# Side-chain changes in a nanobody directed at ferrous iron transport protein A

The chosen site on ferrous iron transport protein A from Planctomycetota posed a mixed chemical problem. Aliphatic side chains lay beside charged groups and exposed backbone, so a binder had to cover nonpolar surface while compensating polar groups for the water it displaced. All structures and binding effects described here were inferred by computation, not observed.

Target sequence: MHRRPPPALIDHVHGDKLIALDRVPPGQSVQIARLVGCPEHVRRLEEMGLRPGVVVHVVRHGRPCIVRSGSSRLCFRCSDLLGVLVHNCPVANE

Starting nanobody sequence: QVQLVESGGGLVQAGGSLRLSCAASGRTLSNYLVGWFRQAPGKERESVAAIVVPSGFTHYADSVKGRFTISRDNSKNTVYLQMNSLKPEDTAVYYCAAGGGAYWDRESDYDYWGQGTQVTVSS

Residues were numbered sequentially along each chain, without an antibody numbering scheme. In the starting model, the binder's CDR1 loop met the target around Val13 to Leu18 and at Arg34 and Val36. CDR2 covered target Leu18, Val36, Leu82 and Leu85, and CDR3 followed the stretch from Arg34 to Val42. Each candidate was made from and compared with the current lead, initially this starting design.

## p.Trp104Leu

The change p.Trp104Leu was predicted to weaken binding greatly. In CDR3, Trp104 had rested against target Cys38 and formed a backbone-to-backbone hydrogen bond with target Gly37. The candidate could not be placed reliably on the target. Leucine retained the same backbone groups, so the broad indole ring may have been needed to position them.

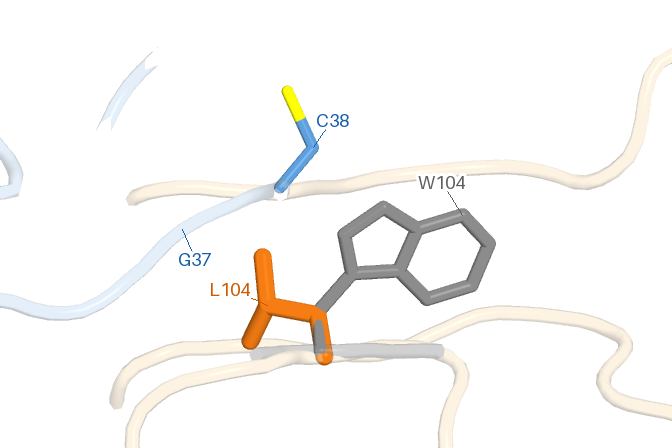
The binder change p.Trp104Leu beside target Gly37 and Cys38, with the old side chain gray, the new one orange and target residues blue. Each close-up shows one of several predicted models, with close polar atoms joined by dashes; only those that persist from model to model count as bonds in the text.

## p.Leu33Gln

The calculation strongly disfavored p.Leu33Gln. Leu33 of CDR1 had made a hydrophobic contact with target Val36, and no dependable bound arrangement emerged with glutamine. A polar amide was plausibly a poor partner for the valine side chain, which offered no hydrogen bonds in exchange for lost water.

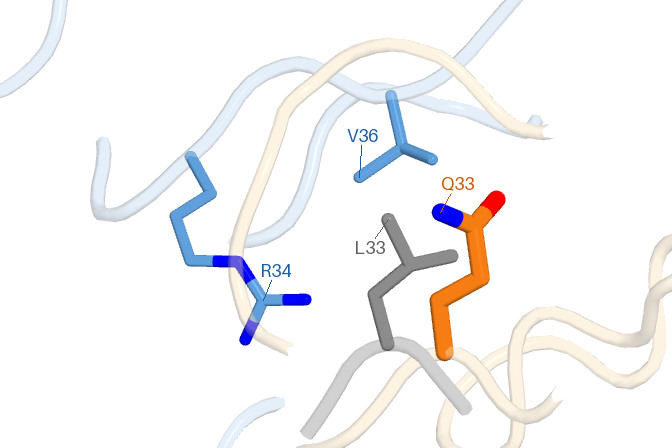
The change p.Leu33Gln near target Arg34 and Val36.

## p.Asn31Phe + p.Gly100Leu

The candidate p.Asn31Phe + p.Gly100Leu underperformed severely in silico. Binder Asn31 had hydrogen-bonded to the backbone of target Gly15, Asp16 and Leu18, while the backbones of both Asn31 and Gly100 bonded to target Arg34. The new binding geometry was uncertain. Phenylalanine could not reproduce the amide's bonds, but its effect was inseparable from that of the leucine in CDR3.

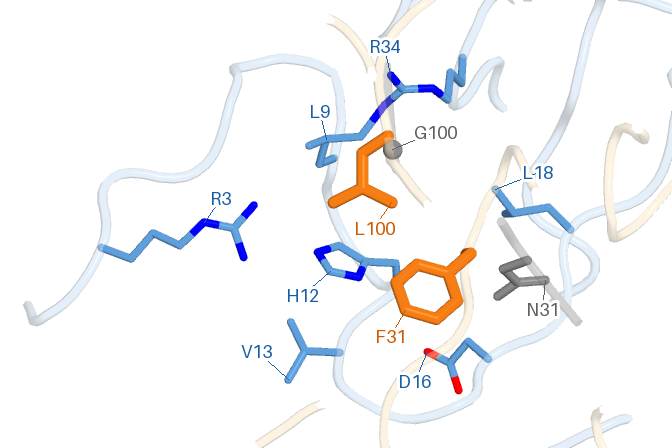
The changes p.Asn31Phe + p.Gly100Leu among target residues including Val13, Asp16, Leu18 and Arg34.

## p.Leu33Ile

The change p.Leu33Ile was predicted to destabilize the complex. The penalty was smaller than with glutamine, although the model was again too uncertain to show whether contact with target Val36 survived. Isoleucine preserved hydrophobicity but branched closer to the backbone, suggesting that shape also mattered here.

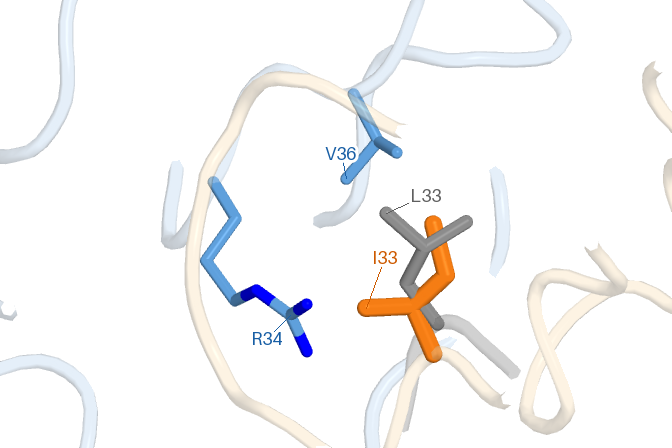
The change p.Leu33Ile with target Arg34 and Val36.

## p.Asn31Asp + p.Val53Phe

Together, p.Asn31Asp + p.Val53Phe were heavily disfavored by the calculation, and no convincing complex emerged. Aspartate removed the amide donor with which binder Asn31 could bond to the target backbone, and brought a negative charge near target Asp16. Phenylalanine added bulk at a CDR2 position that had lacked persistent target contact. Either change could have been responsible.

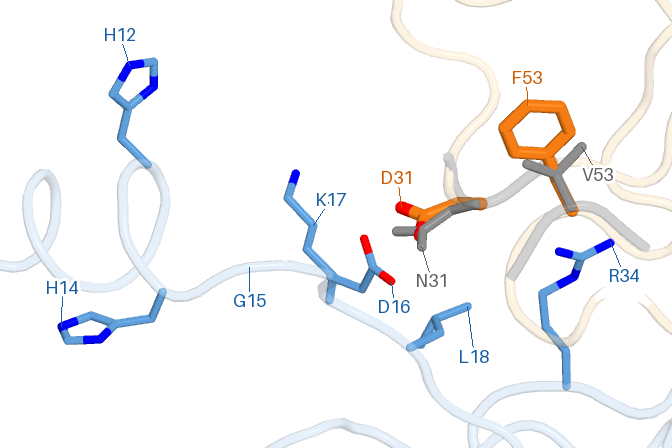
The changes p.Asn31Asp + p.Val53Phe near target residues including Gly15, Asp16, Lys17 and Leu18.

## p.Ala102Leu

Binding was predicted to weaken sharply with p.Ala102Leu, leaving the starting design as the current lead. Ala102 of CDR3 had bonded through its backbone to that of target Gly37, whereas the leucine candidate had no well-defined placement. A branched, wholly nonpolar side chain may have fitted poorly beside the target's exposed backbone.

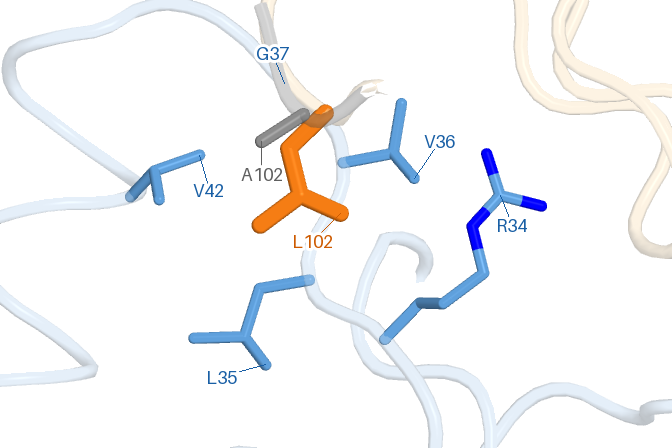
The p.Ala102Leu candidate superimposed on the earlier design's pose, with target Arg34 to Gly37 and Val42.

## p.Gly100Glu + p.Ala102Gln

The candidate p.Gly100Glu + p.Ala102Gln outperformed the starting design in silico and became the current lead. Both CDR3 positions kept their backbone hydrogen bonds, Glu100 to target Arg34 and Gln102 to target Gly37. Elsewhere, binder Arg27 lost contact with target His14, and binder Asn31 with target Val13 and Gly15.

These contacts alone did not explain the gain. Glutamate may have complemented the arginine's positive charge, and glutamine offered a flexible polar group, but neither change was examined alone.

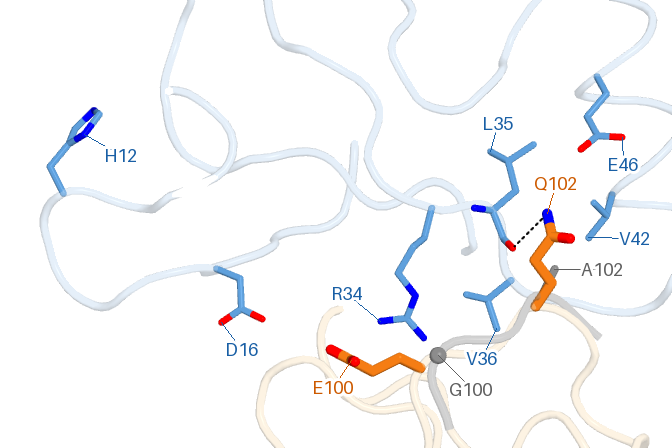
The changes p.Gly100Glu + p.Ala102Gln with target residues including Arg34, Leu35, Val42 and Glu46.

## p.Asn31Ile

The calculation disfavored p.Asn31Ile. Binder Asn31 had hydrogen-bonded to target Asp16, Leu18 and Arg34, whereas isoleucine held no lasting contact. The binder shifted, bringing its Tyr32 against target Leu18, Arg34 and Leu85. That new packing apparently did not compensate for losing an amide matched to the target backbone.

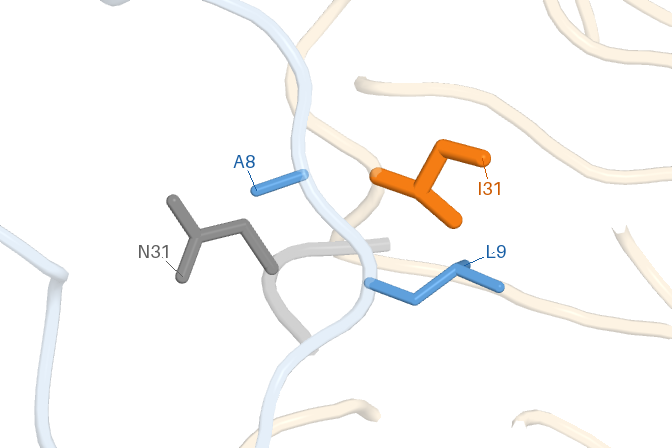
The change p.Asn31Ile near target Ala8 and Leu9, with the previous binder superimposed on the new pose.

## p.Ser55Asp

The change p.Ser55Asp was predicted to destabilize the complex severely. In CDR2, Ser55 had hydrogen-bonded to the backbone of target Leu82, and its replacement left the binding mode unresolved. Aspartate probably suited this site poorly because it lacked the hydroxyl donor and placed a charge beside nonpolar surface.

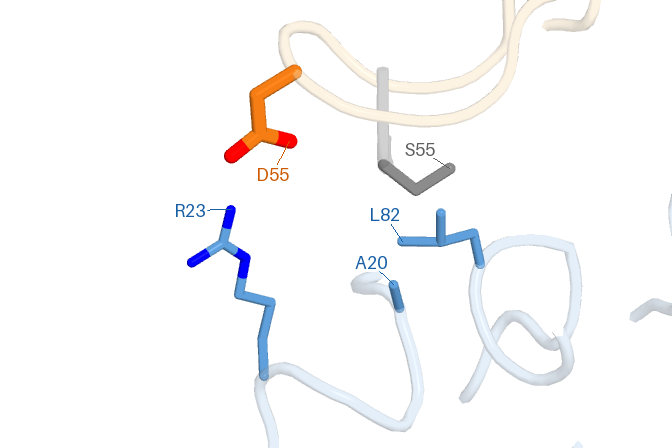
The p.Ser55Asp candidate overlaid on the earlier design's pose, with target Ala20, Arg23 and Leu82.

## p.Glu100Ile + p.Asp105Leu

The pair p.Glu100Ile + p.Asp105Leu underperformed the current lead in silico. Binder Ile100 kept the backbone bond to target Arg34 and also lay against that residue, while Leu105 lost the marginal contact that Asp105 had made with target Pro39. The binder moved, and its Phe57 reached target Gly83, but its His59 left target Gly37. Binder Trp104 now rested on Gly37, having lost its hydrogen bond there and its contact with Cys38. Removing the two CDR3 charges thus seemed to disturb the wider interface, though their separate effects were unknown.

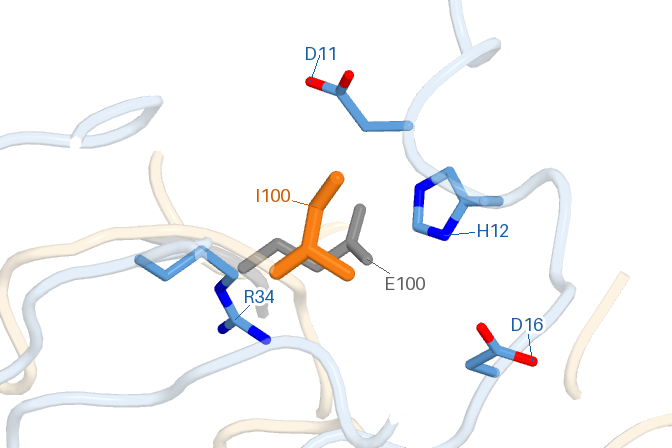
The change p.Glu100Ile with target Asp11, His12, Asp16 and Arg34.

## p.Gly101Asn

The change p.Gly101Asn was strongly disfavored by the calculation. The backbone hydrogen bond from binder Gly101 to target Arg34 disappeared, and asparagine only grazed Arg34 and Val36. Glycine may have allowed a close approach or a CDR3 conformation that a side chain hindered.

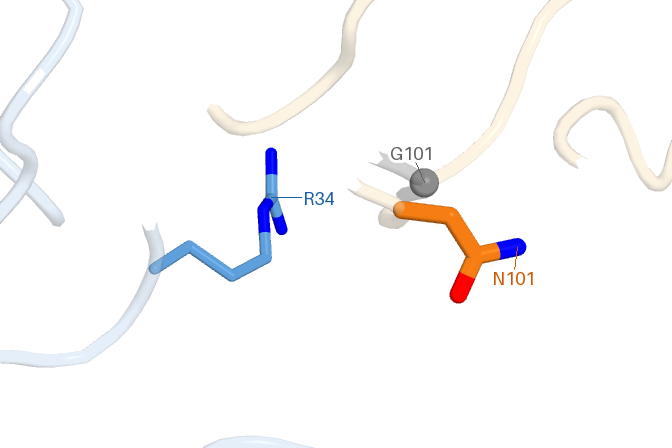
The change p.Gly101Asn beside target Arg34.

## p.Phe57Leu

The change p.Phe57Leu was predicted to strengthen binding and was carried forward. Both the old and new CDR2 side chains lay against target Leu82, so the contacts gave no clear explanation. The smaller aliphatic group may have fitted that surface more comfortably than a flat ring.

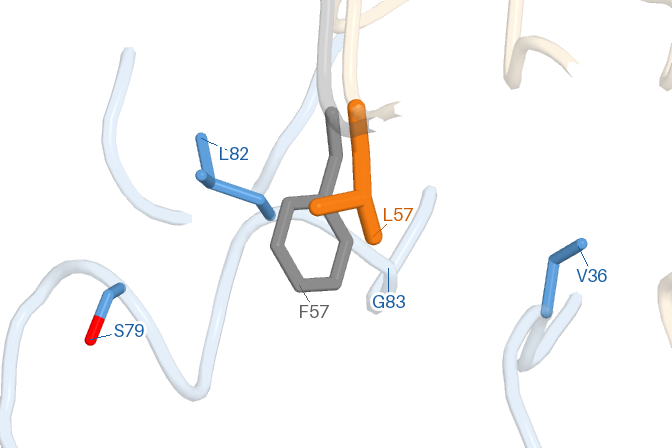
The change p.Phe57Leu with target Val36, Ser79, Leu82 and Gly83.

## p.His59Leu

The calculation favored p.His59Leu, which joined the current lead. His59 of CDR2 had contacted target Gly37, and leucine extended that contact to Cys38. Binder Trp104 also gained packing against Gly37. Replacing the polar imidazole plausibly gave this target loop a more continuous nonpolar cover.

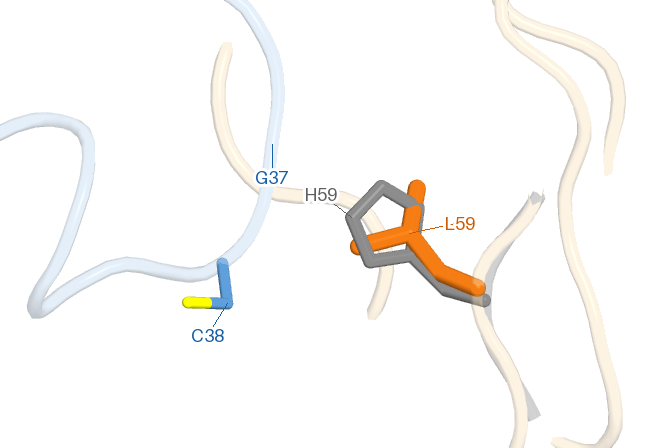
The change p.His59Leu beside target Gly37 and Cys38.

## p.Trp104Asp

With p.Trp104Asp, binding was predicted to weaken greatly. Binder Trp104 had covered target Gly37 and Cys38 while bonding to the Gly37 backbone, and the aspartate candidate yielded no trustworthy bound structure. Taken with the leucine result, this suggested a need for a large aromatic surface.

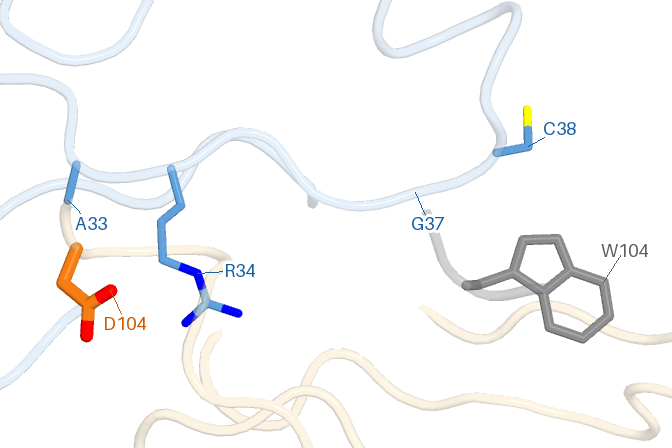
The p.Trp104Asp candidate overlaid on the earlier design's pose, with target Ala33, Arg34, Gly37 and Cys38.

## p.Pro54Phe + p.Glu100Asp

The candidate p.Pro54Phe + p.Glu100Asp underperformed by a wide margin in silico. Pro54 of CDR2 had bridged target Leu18 and Leu85, whereas phenylalanine met Leu18 and Ile19. Binder Asp100 retained the backbone bond to target Arg34 but lacked the packing that the longer glutamate had by then shown. Packing was also lost between binder Asn31 and target Leu18, and between binder Leu59 and target Cys38. The interface appeared to loosen, though neither change could be singled out.

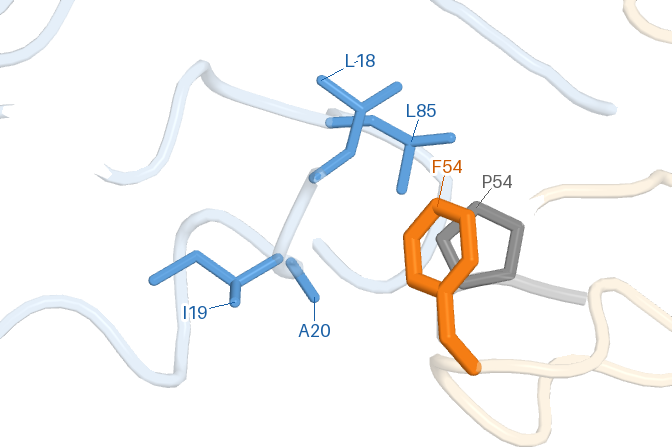
The change p.Pro54Phe with target Leu18, Ile19, Ala20 and Leu85.

## p.Ser55Tyr

The change p.Ser55Tyr was predicted to destabilize the complex greatly. Binder Ser55 had nestled against target Leu82 and bonded to its backbone, but no reliable arrangement was found with tyrosine. Its hydroxyl lay at the far end of a bulky ring, so this result and that for aspartate suggested a preference for a small, neutral group.

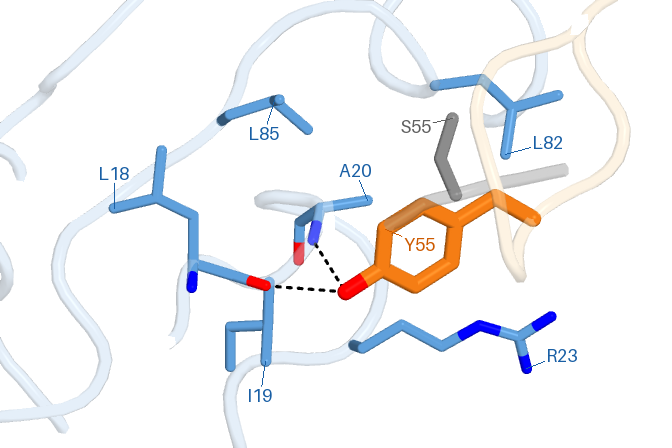
The change p.Ser55Tyr among target residues including Ala20, Arg23, Leu82 and Leu85.

## The resulting design and the preferences of the site

The best design carried p.Phe57Leu + p.His59Leu + p.Gly100Glu + p.Ala102Gln and far outperformed the starting nanobody in silico, with a confidently modelled interface.

Final sequence: QVQLVESGGGLVQAGGSLRLSCAASGRTLSNYLVGWFRQAPGKERESVAAIVVPSGLTLYADSVKGRFTISRDNSKNTVYLQMNSLKPEDTAVYYCAAGEGQYWDRESDYDYWGQGTQVTVSS

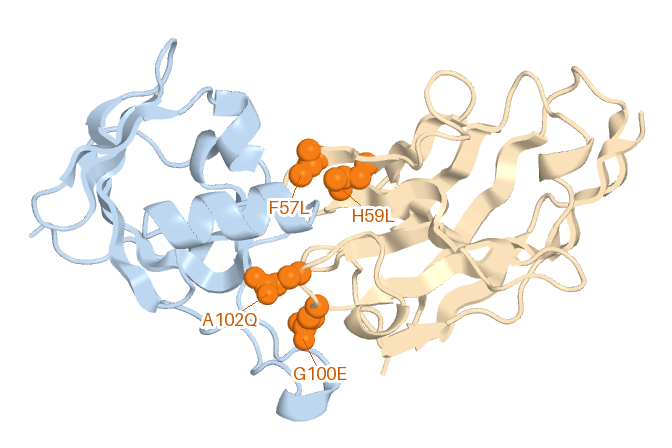
The whole final complex, with the target pale blue, the binder pale orange and side chains differing from the start as orange spheres.

The predictions favored closely fitted nonpolar side chains over the target's hydrophobic surface. Leucine was preferred to the original rings at binder positions 57 and 59, facing target Leu82 and the Gly37–Cys38 loop respectively. Binder Leu33 against target Val36 and binder Trp104 over that loop were best retained. Binder Val52 and Pro54 covered target Leu18, Val36 and Leu85, and binder Tyr103 met target Pro39 and Val42, although none of these three was varied alone.

For polar recognition, the predictions favored small, neutral partners for the target backbone, namely binder Asn31 and Ser55, along with glycine at position 101 beside target Arg34. Binder Glu100 and Gln102 were favored as a pair. In the final model, Glu100 lay against Arg34, while Gln102 hydrogen-bonded to target Glu46 and the Leu35 backbone and kept its backbone bond to Gly37.

The calculations argued against charge or bulk at binder position 55, a polar or β-branched residue at 33, smaller replacements at 104, and branched hydrophobic residues at 31 or 102. Leucine was thus favored where it refined existing packing in CDR2, while the positions that hydrogen-bonded to the target through their side chains were best kept polar.